Side-chain preferences of a nanobody modelled against an Smr domain-containing protein

The starting design was a 119-residue nanobody (VHH) that sat against a mostly helical surface of an Smr domain-containing protein from unclassified Gammaproteobacteria. All structures and binding outcomes described here were computed, and none was measured in an experiment.

Target sequence: MTNLKLDLHGFRHHEVPLKVENFLYLNQENMPILIICGNSQKMINIVKDVLEGIDCTFEIGSGINYGCIIVRKI

Starting nanobody: EVQLVESGGGLVQPGRSLTLSCAASGFSLVIYRMGWYRQAPGKQRELVAAIKLDEIDYADSVKGRFTISRDNAKNSIYLQMNSLRPEDTALYYCARRDRGSSRGDIYVWGQGTQVTVSS

A model of the two together, with the target as the first chain:
Amino acid sequence: MTNLKLDLHGFRHHEVPLKVENFLYLNQENMPILIICGNSQKMINIVKDVLEGIDCTFEIGSGINYGCIIVRKI
Amino acid sequence: EVQLVESGGGLVQPGRSLTLSCAASGFSLVIYRMGWYRQAPGKQRELVAAIKLDEIDYADSVKGRFTISRDNAKNSIYLQMNSLRPEDTALYYCARRDRGSSRGDIYVWGQGTQVTVSS
């Protein structure tokens, strides 16, 4: 199954936590999903903090996957 | 930005019931671990009940008497307290518990609502 994506390009940082929260809740039966943060370490950190607070299983992309986060389950 | 506002506390007689409400703003509470905590005079704050998605926990002292529930449309949680006893007298807090990876848990607290059970 092709992974669902949440692309955060174009969102302001303060909008992102709620967007991530809602996307995860609505798609919890369609895991894994991909969150695309782009080349912004600040955006990556914002998303990471949300995922840690919820206590998700997730993986931060590195190297050629920099800027991507895979959420495995809530 | 993130806020929790409790309401519904009051003075009630033993054996009566009371419903507490907690309205959340700035986040979607359904996906987080939300809870009711209480602190009686001279005691440490203790967990009363918690809810996350479909998982619910209760403290042993309130099982069968208290019920936690959630209304996703109102972004709120509730505590139905039945068969109240004088020992339930406390300041009741709504809280969101965030897991921290290396720093331990972080809580967002409401201001609290007083429940007093006395004749």

Residues are numbered sequentially along each chain, with no antibody numbering scheme. In the binder's CDR1, Ser28 made a backbone hydrogen bond to target Glu21 and another hydrogen bond to target Asn22. Val30 rested on target Tyr25, and Ile31 lay among target Leu24, Tyr25, Ile54 and Ile74. Tyr32 hydrogen-bonded to target Glu21 and packed against that residue, Gly53 and Ile54.

In CDR2, Lys52 hydrogen-bonded to the backbone of target Ile54, while Leu53 touched target Tyr25 and Ile74. Framework residue Asn72 added a hydrogen bond to target Tyr25. From CDR3, Asp98 and Arg99 lay against target Gly53 and Asp55, respectively. Each variant carried one substitution in the binder and was compared with the working design, meaning the best sequence up to that point.

1. Computationally, the binder carrying Ile31His bound far less favorably than the starting design. Isoleucine had occupied a largely nonpolar patch formed by target Leu24, Tyr25, Ile54 and Ile74. With histidine, the binder could not be placed reliably, so there were no new contacts to interpret. A flat, polar ring was probably a poor match for a site that accommodated a branched hydrocarbon. Ile31 was kept.

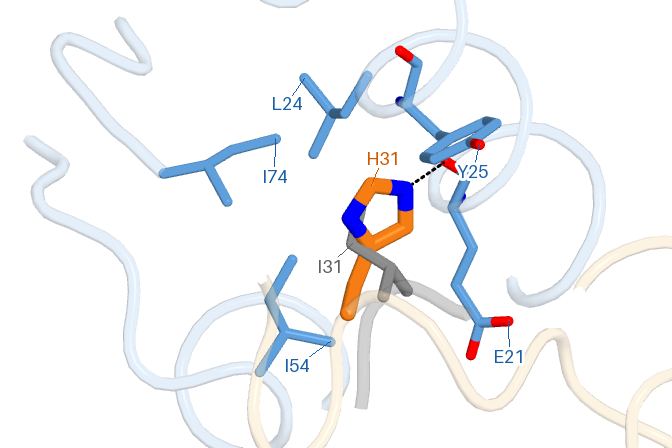
Ile31His is shown near target Glu21, Leu24, Tyr25, Ile54 and Ile74, with the old side chain in gray, the new one in orange and target residues in blue. These views use one predicted model apiece and draw its polar contacts as dashes; the text goes by what most predictions agree on, which may be fewer bonds.

2. Ser28Thr, when placed in the working design, produced a large favorable shift in predicted binding. Threonine retained both of serine's interactions, the backbone hydrogen bond to target Glu21 and the hydrogen bond to target Asn22. It also packed against Glu21 and formed a further hydrogen bond with it. The extra methyl group plausibly gave a closer fit to the helix without sacrificing the hydroxyl. This variant became the working design.

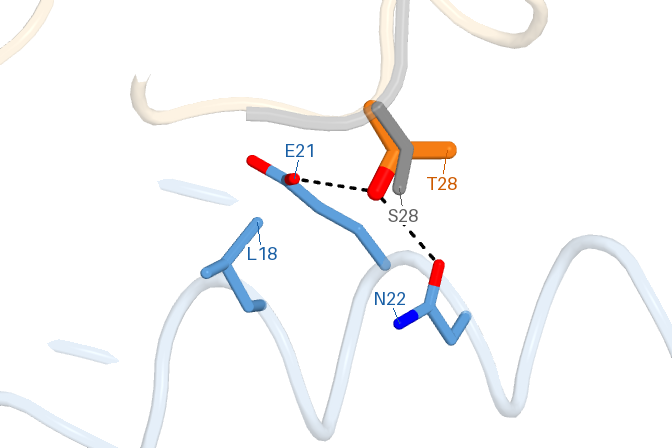
Ser28Thr is shown beside target Leu18, Glu21 and Asn22.

3. The sequence containing Thr28Asn was predicted to bind the target more loosely. Asparagine kept the backbone hydrogen bond to target Glu21 and the bond to target Asn22, but gave up threonine's packing and additional hydrogen bond at Glu21. Its contacts thus resembled those of the original serine, suggesting that polarity alone did not make full use of this position. Thr28 stayed.

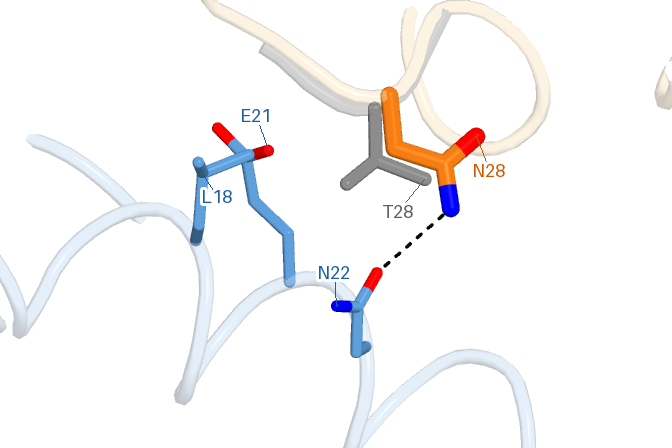
Thr28Asn is shown with target Leu18, Glu21 and Asn22.

4. The Thr28Ile variant probably bound more strongly, according to the prediction. Lacking a hydroxyl, isoleucine kept only the backbone hydrogen bond to target Glu21, but it packed against target Leu18 as well as Glu21. Elsewhere, binder Arg99 gained a backbone-to-backbone hydrogen bond with target Gly53, and binder Leu53 lost contact with target Tyr25. Isoleucine shares threonine's branch at the beta carbon, and its longer nonpolar reach apparently outweighed the lost polar contacts. The working design now carried Ile28.

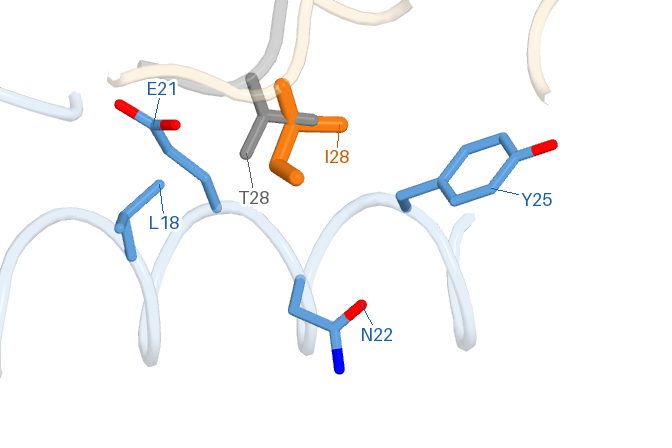
Thr28Ile is shown alongside target Leu18, Glu21, Asn22 and Tyr25.

5. Where Lys52Gln was made, the binder's predicted affinity fell sharply. In the working design, lysine packed against target Ile54 and hydrogen-bonded to its backbone, whereas the variant had no dependable binding arrangement. Glutamine can also donate a hydrogen bond, but it is shorter and uncharged, so lysine's reach, its charge or both may have mattered. Lys52 was retained.

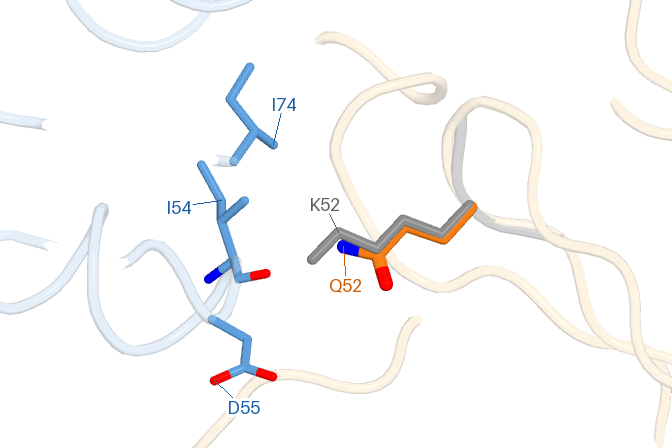
The Lys52Gln variant is laid onto the earlier design's pose, near target Ile54, Asp55 and Ile74.

6. What Tyr32Arg did to computed binding, relative to the working design, was essentially nothing. Tyrosine had hydrogen-bonded to target Glu21 and packed against both Glu21 and Ile54. Arginine formed a salt bridge with the same glutamate and still lay against Ile54. These quite different side chains seemed to do an equivalent job, each offering a polar end to the carboxylate and a nonpolar stretch to the isoleucine. With no clear gain, Tyr32 remained.

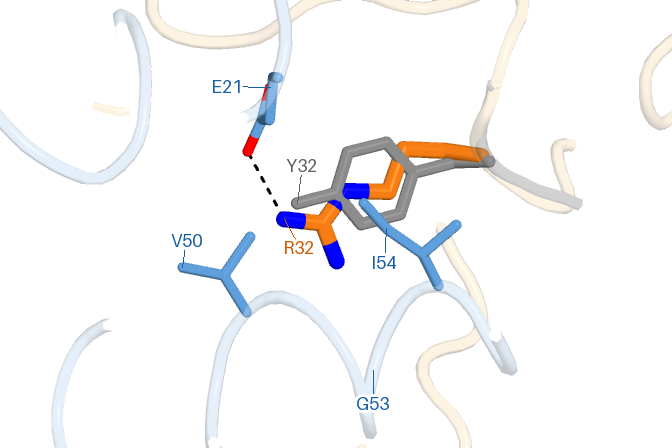
Tyr32Arg is shown among target Glu21, Val50, Gly53 and Ile54.

7. In the computation, the binder carrying Arg99Lys bound comparably to the working design. Lysine preserved the backbone-to-backbone hydrogen bond with target Gly53 and the packing against target Asp55, although arginine's salt bridge to Asp55 was absent. That particular bridge therefore appeared dispensable, perhaps because lysine still held a positive charge near the acidic residue. The working design kept Arg99.

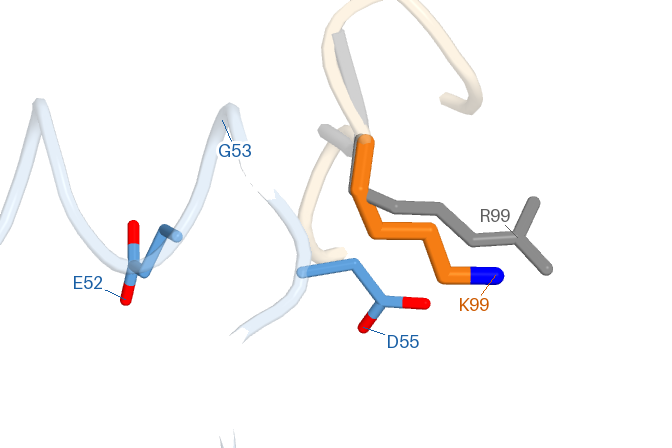
Arg99Lys is shown next to target Glu52, Gly53 and Asp55.

8. Phe27His, introduced into the working design, shifted predicted binding strongly for the worse. Phenylalanine had only grazed target Leu18 and Glu21, whereas histidine packed against Glu21 and hydrogen-bonded to it. Meanwhile, binder Arg99 lost its backbone hydrogen bond with target Gly53. The local contacts did not explain so large a decline. One possibility was that phenylalanine supported the shape of CDR1, as aromatic residues at the start of this loop often do. The substitution was dropped.

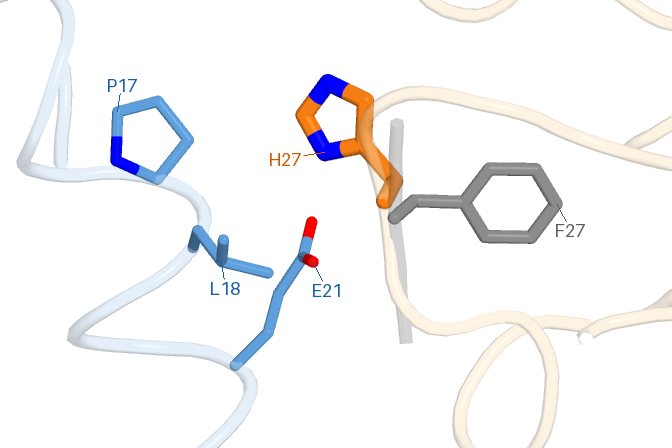
Phe27His is shown near target Pro17, Leu18 and Glu21.

9. The sequence containing Ile28Tyr bound much more loosely in the model. Tyrosine kept isoleucine's packing against target Leu18 and Glu21 and its backbone hydrogen bond to Glu21, and it also touched target Asn22. No lost contact accounted for the result. Taken with serine, threonine and asparagine, it suggested a preference for a compact, beta-branched residue, with a large ring being harder to accommodate. Ile28 stayed in place.

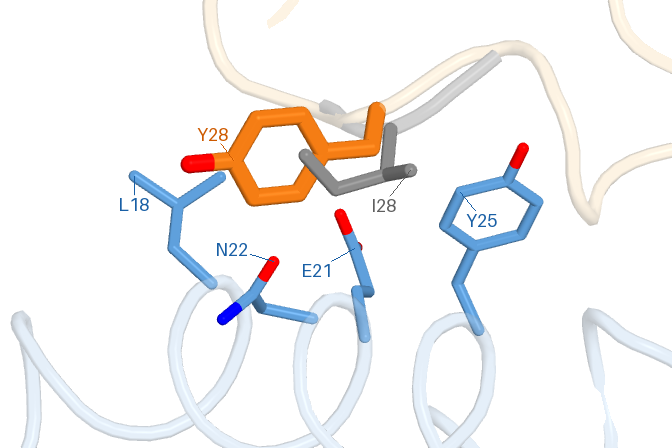
Ile28Tyr is shown with target Leu18, Glu21, Asn22 and Tyr25.

10. The Phe27Lys variant was expected to bind far less strongly. Lysine replaced phenylalanine's glancing contact with target Leu18 and Glu21 by a salt bridge to Glu21. However, binder Ile28 lost both its backbone hydrogen bond and its packing at that glutamate, and binder Asn72 lost its hydrogen bond to target Tyr25. As with histidine, a new polar contact from position 27 came with losses elsewhere, consistent with a change in how the loop was seated. Phe27 was kept.

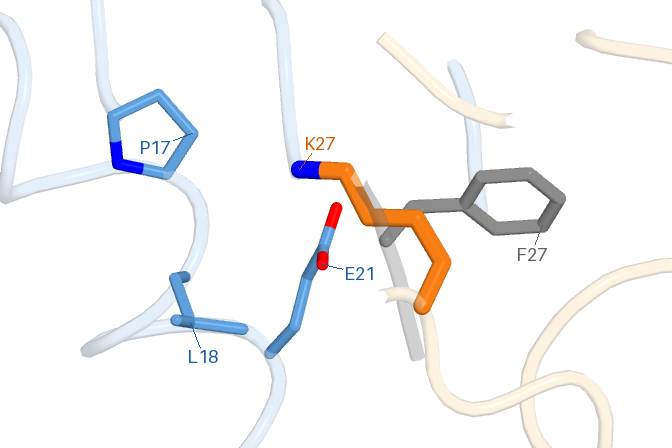
Phe27Lys is shown beside target Pro17, Leu18 and Glu21.

11. With Lys52Val, the binder's computed affinity dropped steeply. No trustworthy placement on the target emerged. Valine is short and has no side-chain donor, so it could not have reproduced lysine's side-chain chemistry near the backbone of target Ile54. Together with the glutamine result, this pointed toward a need for a long, positively charged residue. The working design was unchanged.

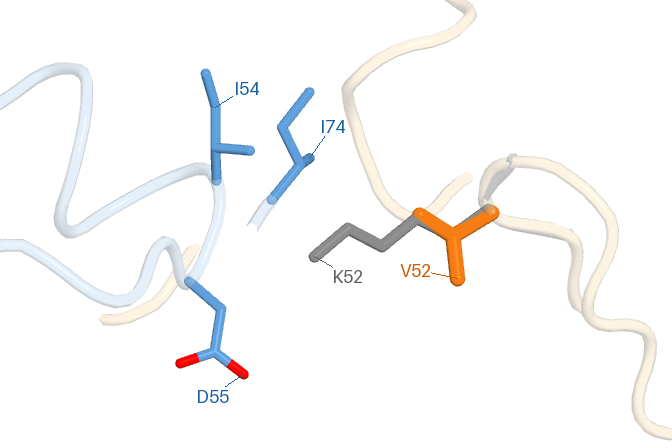
The Lys52Val variant is superimposed on the earlier design's pose, with target Ile54, Asp55 and Ile74 drawn.

12. The predicted effect of Tyr32Asn was to reduce binding relative to the working design. Asparagine made only marginal contact with target Glu21 and Ile54, losing tyrosine's packing and its hydrogen bond to the glutamate. Binder Ile31 gained contact with target Ile74, while binder Asn72 lost its bond to target Tyr25. Asparagine was probably too short to span the two target residues as tyrosine and arginine had, and it was not carried forward.

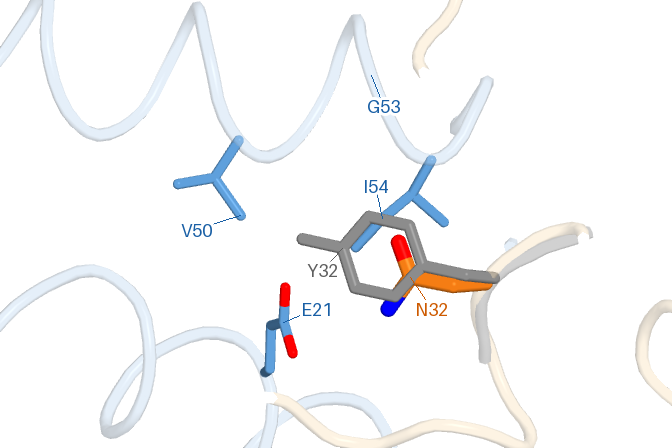
Tyr32Asn is shown near target Glu21, Val50, Gly53 and Ile54.

13. Computationally, the binder carrying Arg99Met compared unfavorably with the working design. Methionine held the backbone hydrogen bond with target Gly53 and the packing against target Asp55, but could not form arginine's salt bridge. Lysine had made the same contacts without a penalty, so contacts alone did not separate the two. The likeliest difference was charge, since lysine can attract an aspartate even without a close ion pair. Arg99 remained.

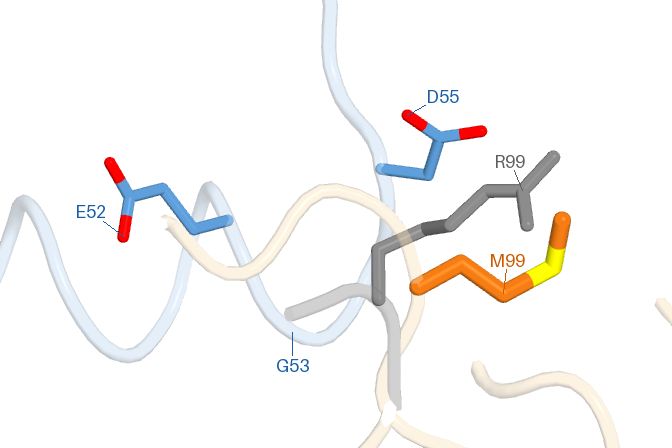
Arg99Met is shown with target Glu52, Gly53 and Asp55.

14. Leu53Phe, when placed in the working design, caused a large unfavorable shift in modelled binding. Leucine had rested against target Ile74, and phenylalanine kept that contact while also reaching target Gln28. The hydrogen bond from binder Asn72 to target Tyr25 disappeared. The bulkier ring may have displaced this part of the interface, although a single substitution could not establish the cause. Leu53 was retained.

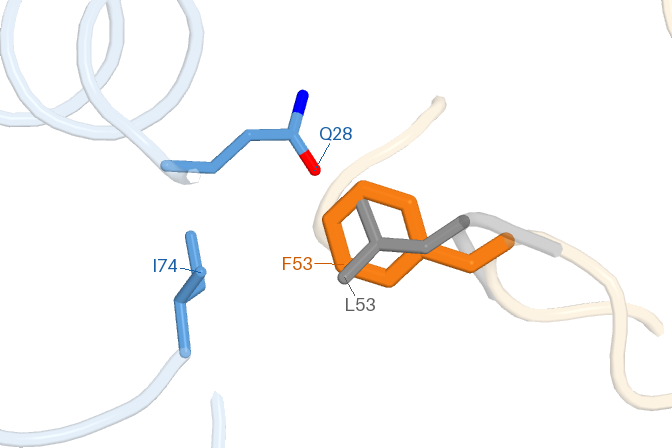
Leu53Phe is shown next to target Gln28 and Ile74.

15. The sequence containing Ile31Met was predicted to hold the target far more loosely. In the working design, isoleucine packed against target Glu21, Leu24, Tyr25 and Ile54, and methionine exchanged the Glu21 contact for one with Ile74. Binder Ser101 gained a hydrogen bond to target Glu52, while binder Arg99 lost its backbone bond with target Gly53. These exchanges did not obviously explain the size of the loss. Because methionine is also nonpolar, the site appeared to favor isoleucine's compact, branched shape over a flexible chain. Ile31 stayed.

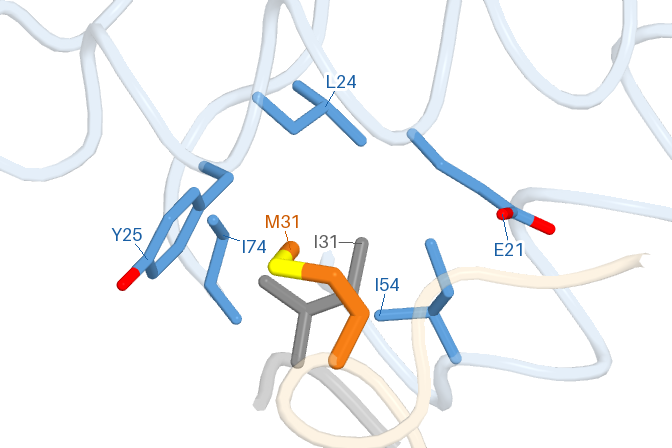
Ile31Met is shown among target Glu21, Leu24, Tyr25, Ile54 and Ile74.

16. The Ile31His variant, this time built on the design carrying Ile28, was expected to bind much less strongly. Isoleucine's packing against target Glu21, Leu24, Tyr25 and Ile54 gave way to a complex too uncertain to interpret. The improvement at binder position 28 had not made histidine tolerable, which suggested that the mismatch belonged to position 31 itself. The working design did not change.

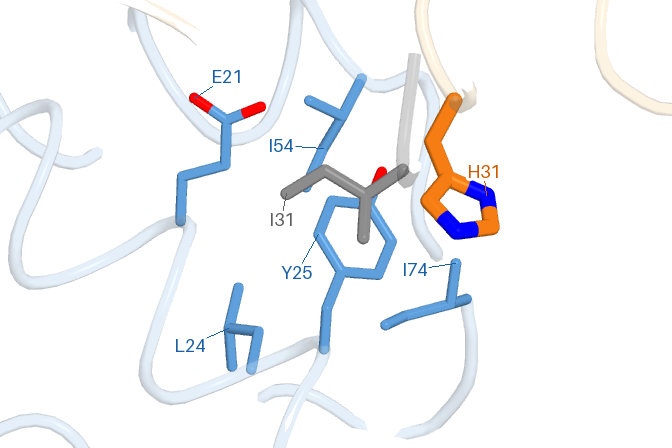
Ile31His is shown with target Glu21, Leu24, Tyr25, Ile54 and Ile74.

17. Where Lys52Trp was made, predicted affinity declined greatly. Lysine had supplied packing and a hydrogen bond at target Ile54, but the tryptophan variant could not be positioned with any assurance. Tryptophan offers ample surface and a hydrogen-bond donor, though on a rigid, neutral ring. An amide, a small hydrocarbon and a large aromatic had all fared poorly here, strengthening the inference that flexible reach and a charged tip mattered. Lys52 was kept.

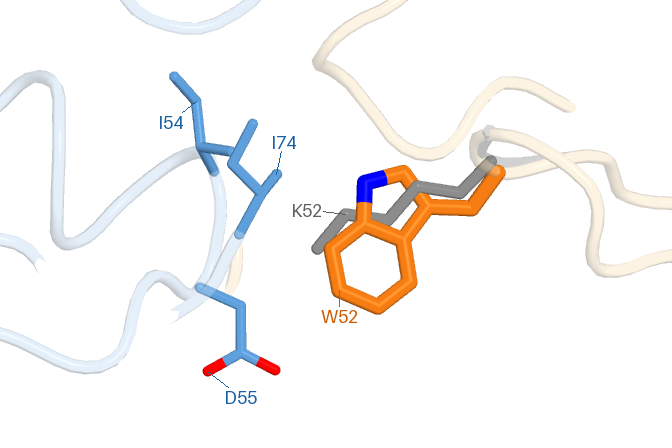
The Lys52Trp variant is laid onto the earlier design's pose, beside target Ile54, Asp55 and Ile74.

18. What Tyr32Asp did to modelled binding was reduce it severely. Tyrosine had linked target Glu21 and Ile54, whereas the aspartate variant yielded no reliable complex. Aspartate is about as short as asparagine and would also have put a negative charge near Glu21. Repulsion added to poor reach would fit the order at this position, with tyrosine and arginine level, asparagine behind and aspartate far behind. Tyr32 remained.

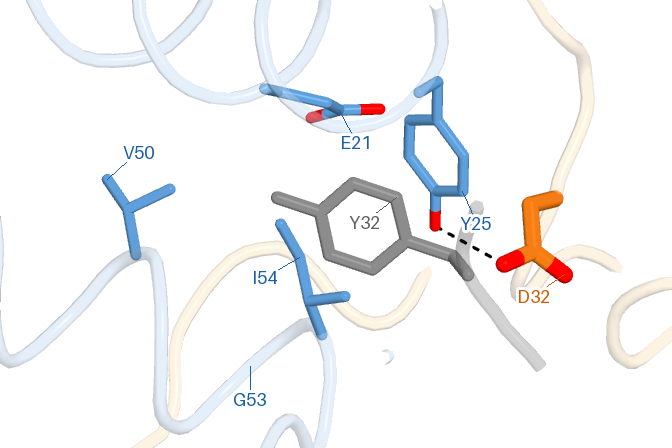
Tyr32Asp is shown alongside target Glu21, Tyr25, Val50, Gly53 and Ile54.

19. In the computation, the binder carrying Val30Trp bound far less favorably than the working design. Valine had touched only target Tyr25, and tryptophan extended to target Gln28 and Ile74 as well. However, binder Ile31 lost its packing against Tyr25, and binder Asn72 lost its hydrogen bond to the same residue. The large ring seemed to gain its contacts by disturbing those of its neighbors. Val30 was retained.

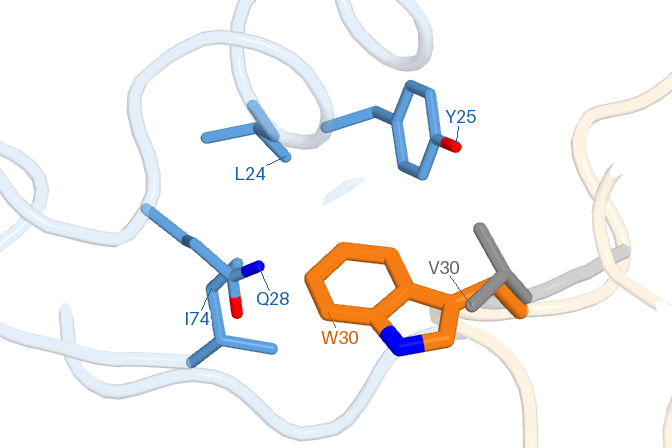
Val30Trp is shown near target Leu24, Tyr25, Gln28 and Ile74.

The best design overall was variant 4, which differed from the start only by Ser28Ile, reached by way of threonine. Its predicted binding was far better than that of the starting design, and its interface was modelled with moderate confidence.

Final nanobody: EVQLVESGGGLVQPGRSLTLSCAASGFILVIYRMGWYRQAPGKQRELVAAIKLDEIDYADSVKGRFTISRDNAKNSIYLQMNSLRPEDTALYYCARRDRGSSRGDIYVWGQGTQVTVSS

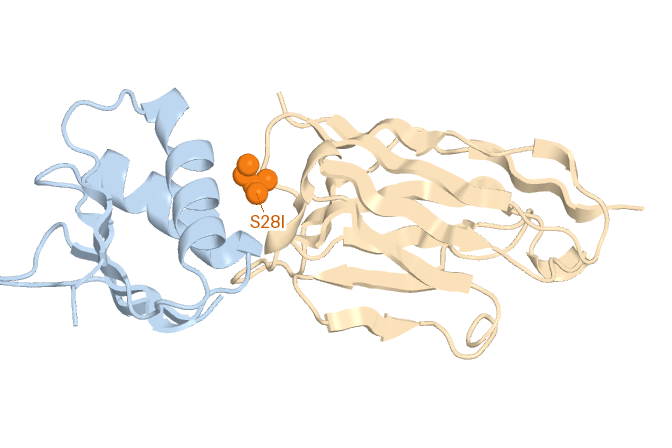
The whole final complex is shown with the target in pale blue, the binder in pale orange and the side chain changed by Ser28Ile as orange spheres.

For this target, the predictions favored a closely fitted CDR1 over the surface formed by target Leu18, Glu21, Leu24, Tyr25 and Ile54. Binder position 28 did best with a beta-branched side chain, isoleucine ahead of threonine, and position 31 preferred isoleucine to both methionine and histidine. Position 32 called for a residue long enough to pair with target Glu21 while touching target Ile54, which tyrosine and arginine both did. On the other loops, the predictions favored lysine at binder position 52, against the backbone of target Ile54, and either arginine or lysine at position 99, beside target Asp55.

The predictions argued against large aromatic rings at binder positions 28, 30, 52 and 53, short or acidic residues at 32, and removal of the positive charge at 52 or 99. They also favored leaving binder Phe27 in place, although it scarcely met the target. An added contact was a poor guide on its own, and every variant that lost the hydrogen bond from binder Asn72 to target Tyr25 fared worse. The favored binder gained nonpolar packing on the target helix while keeping most of the surrounding interface intact.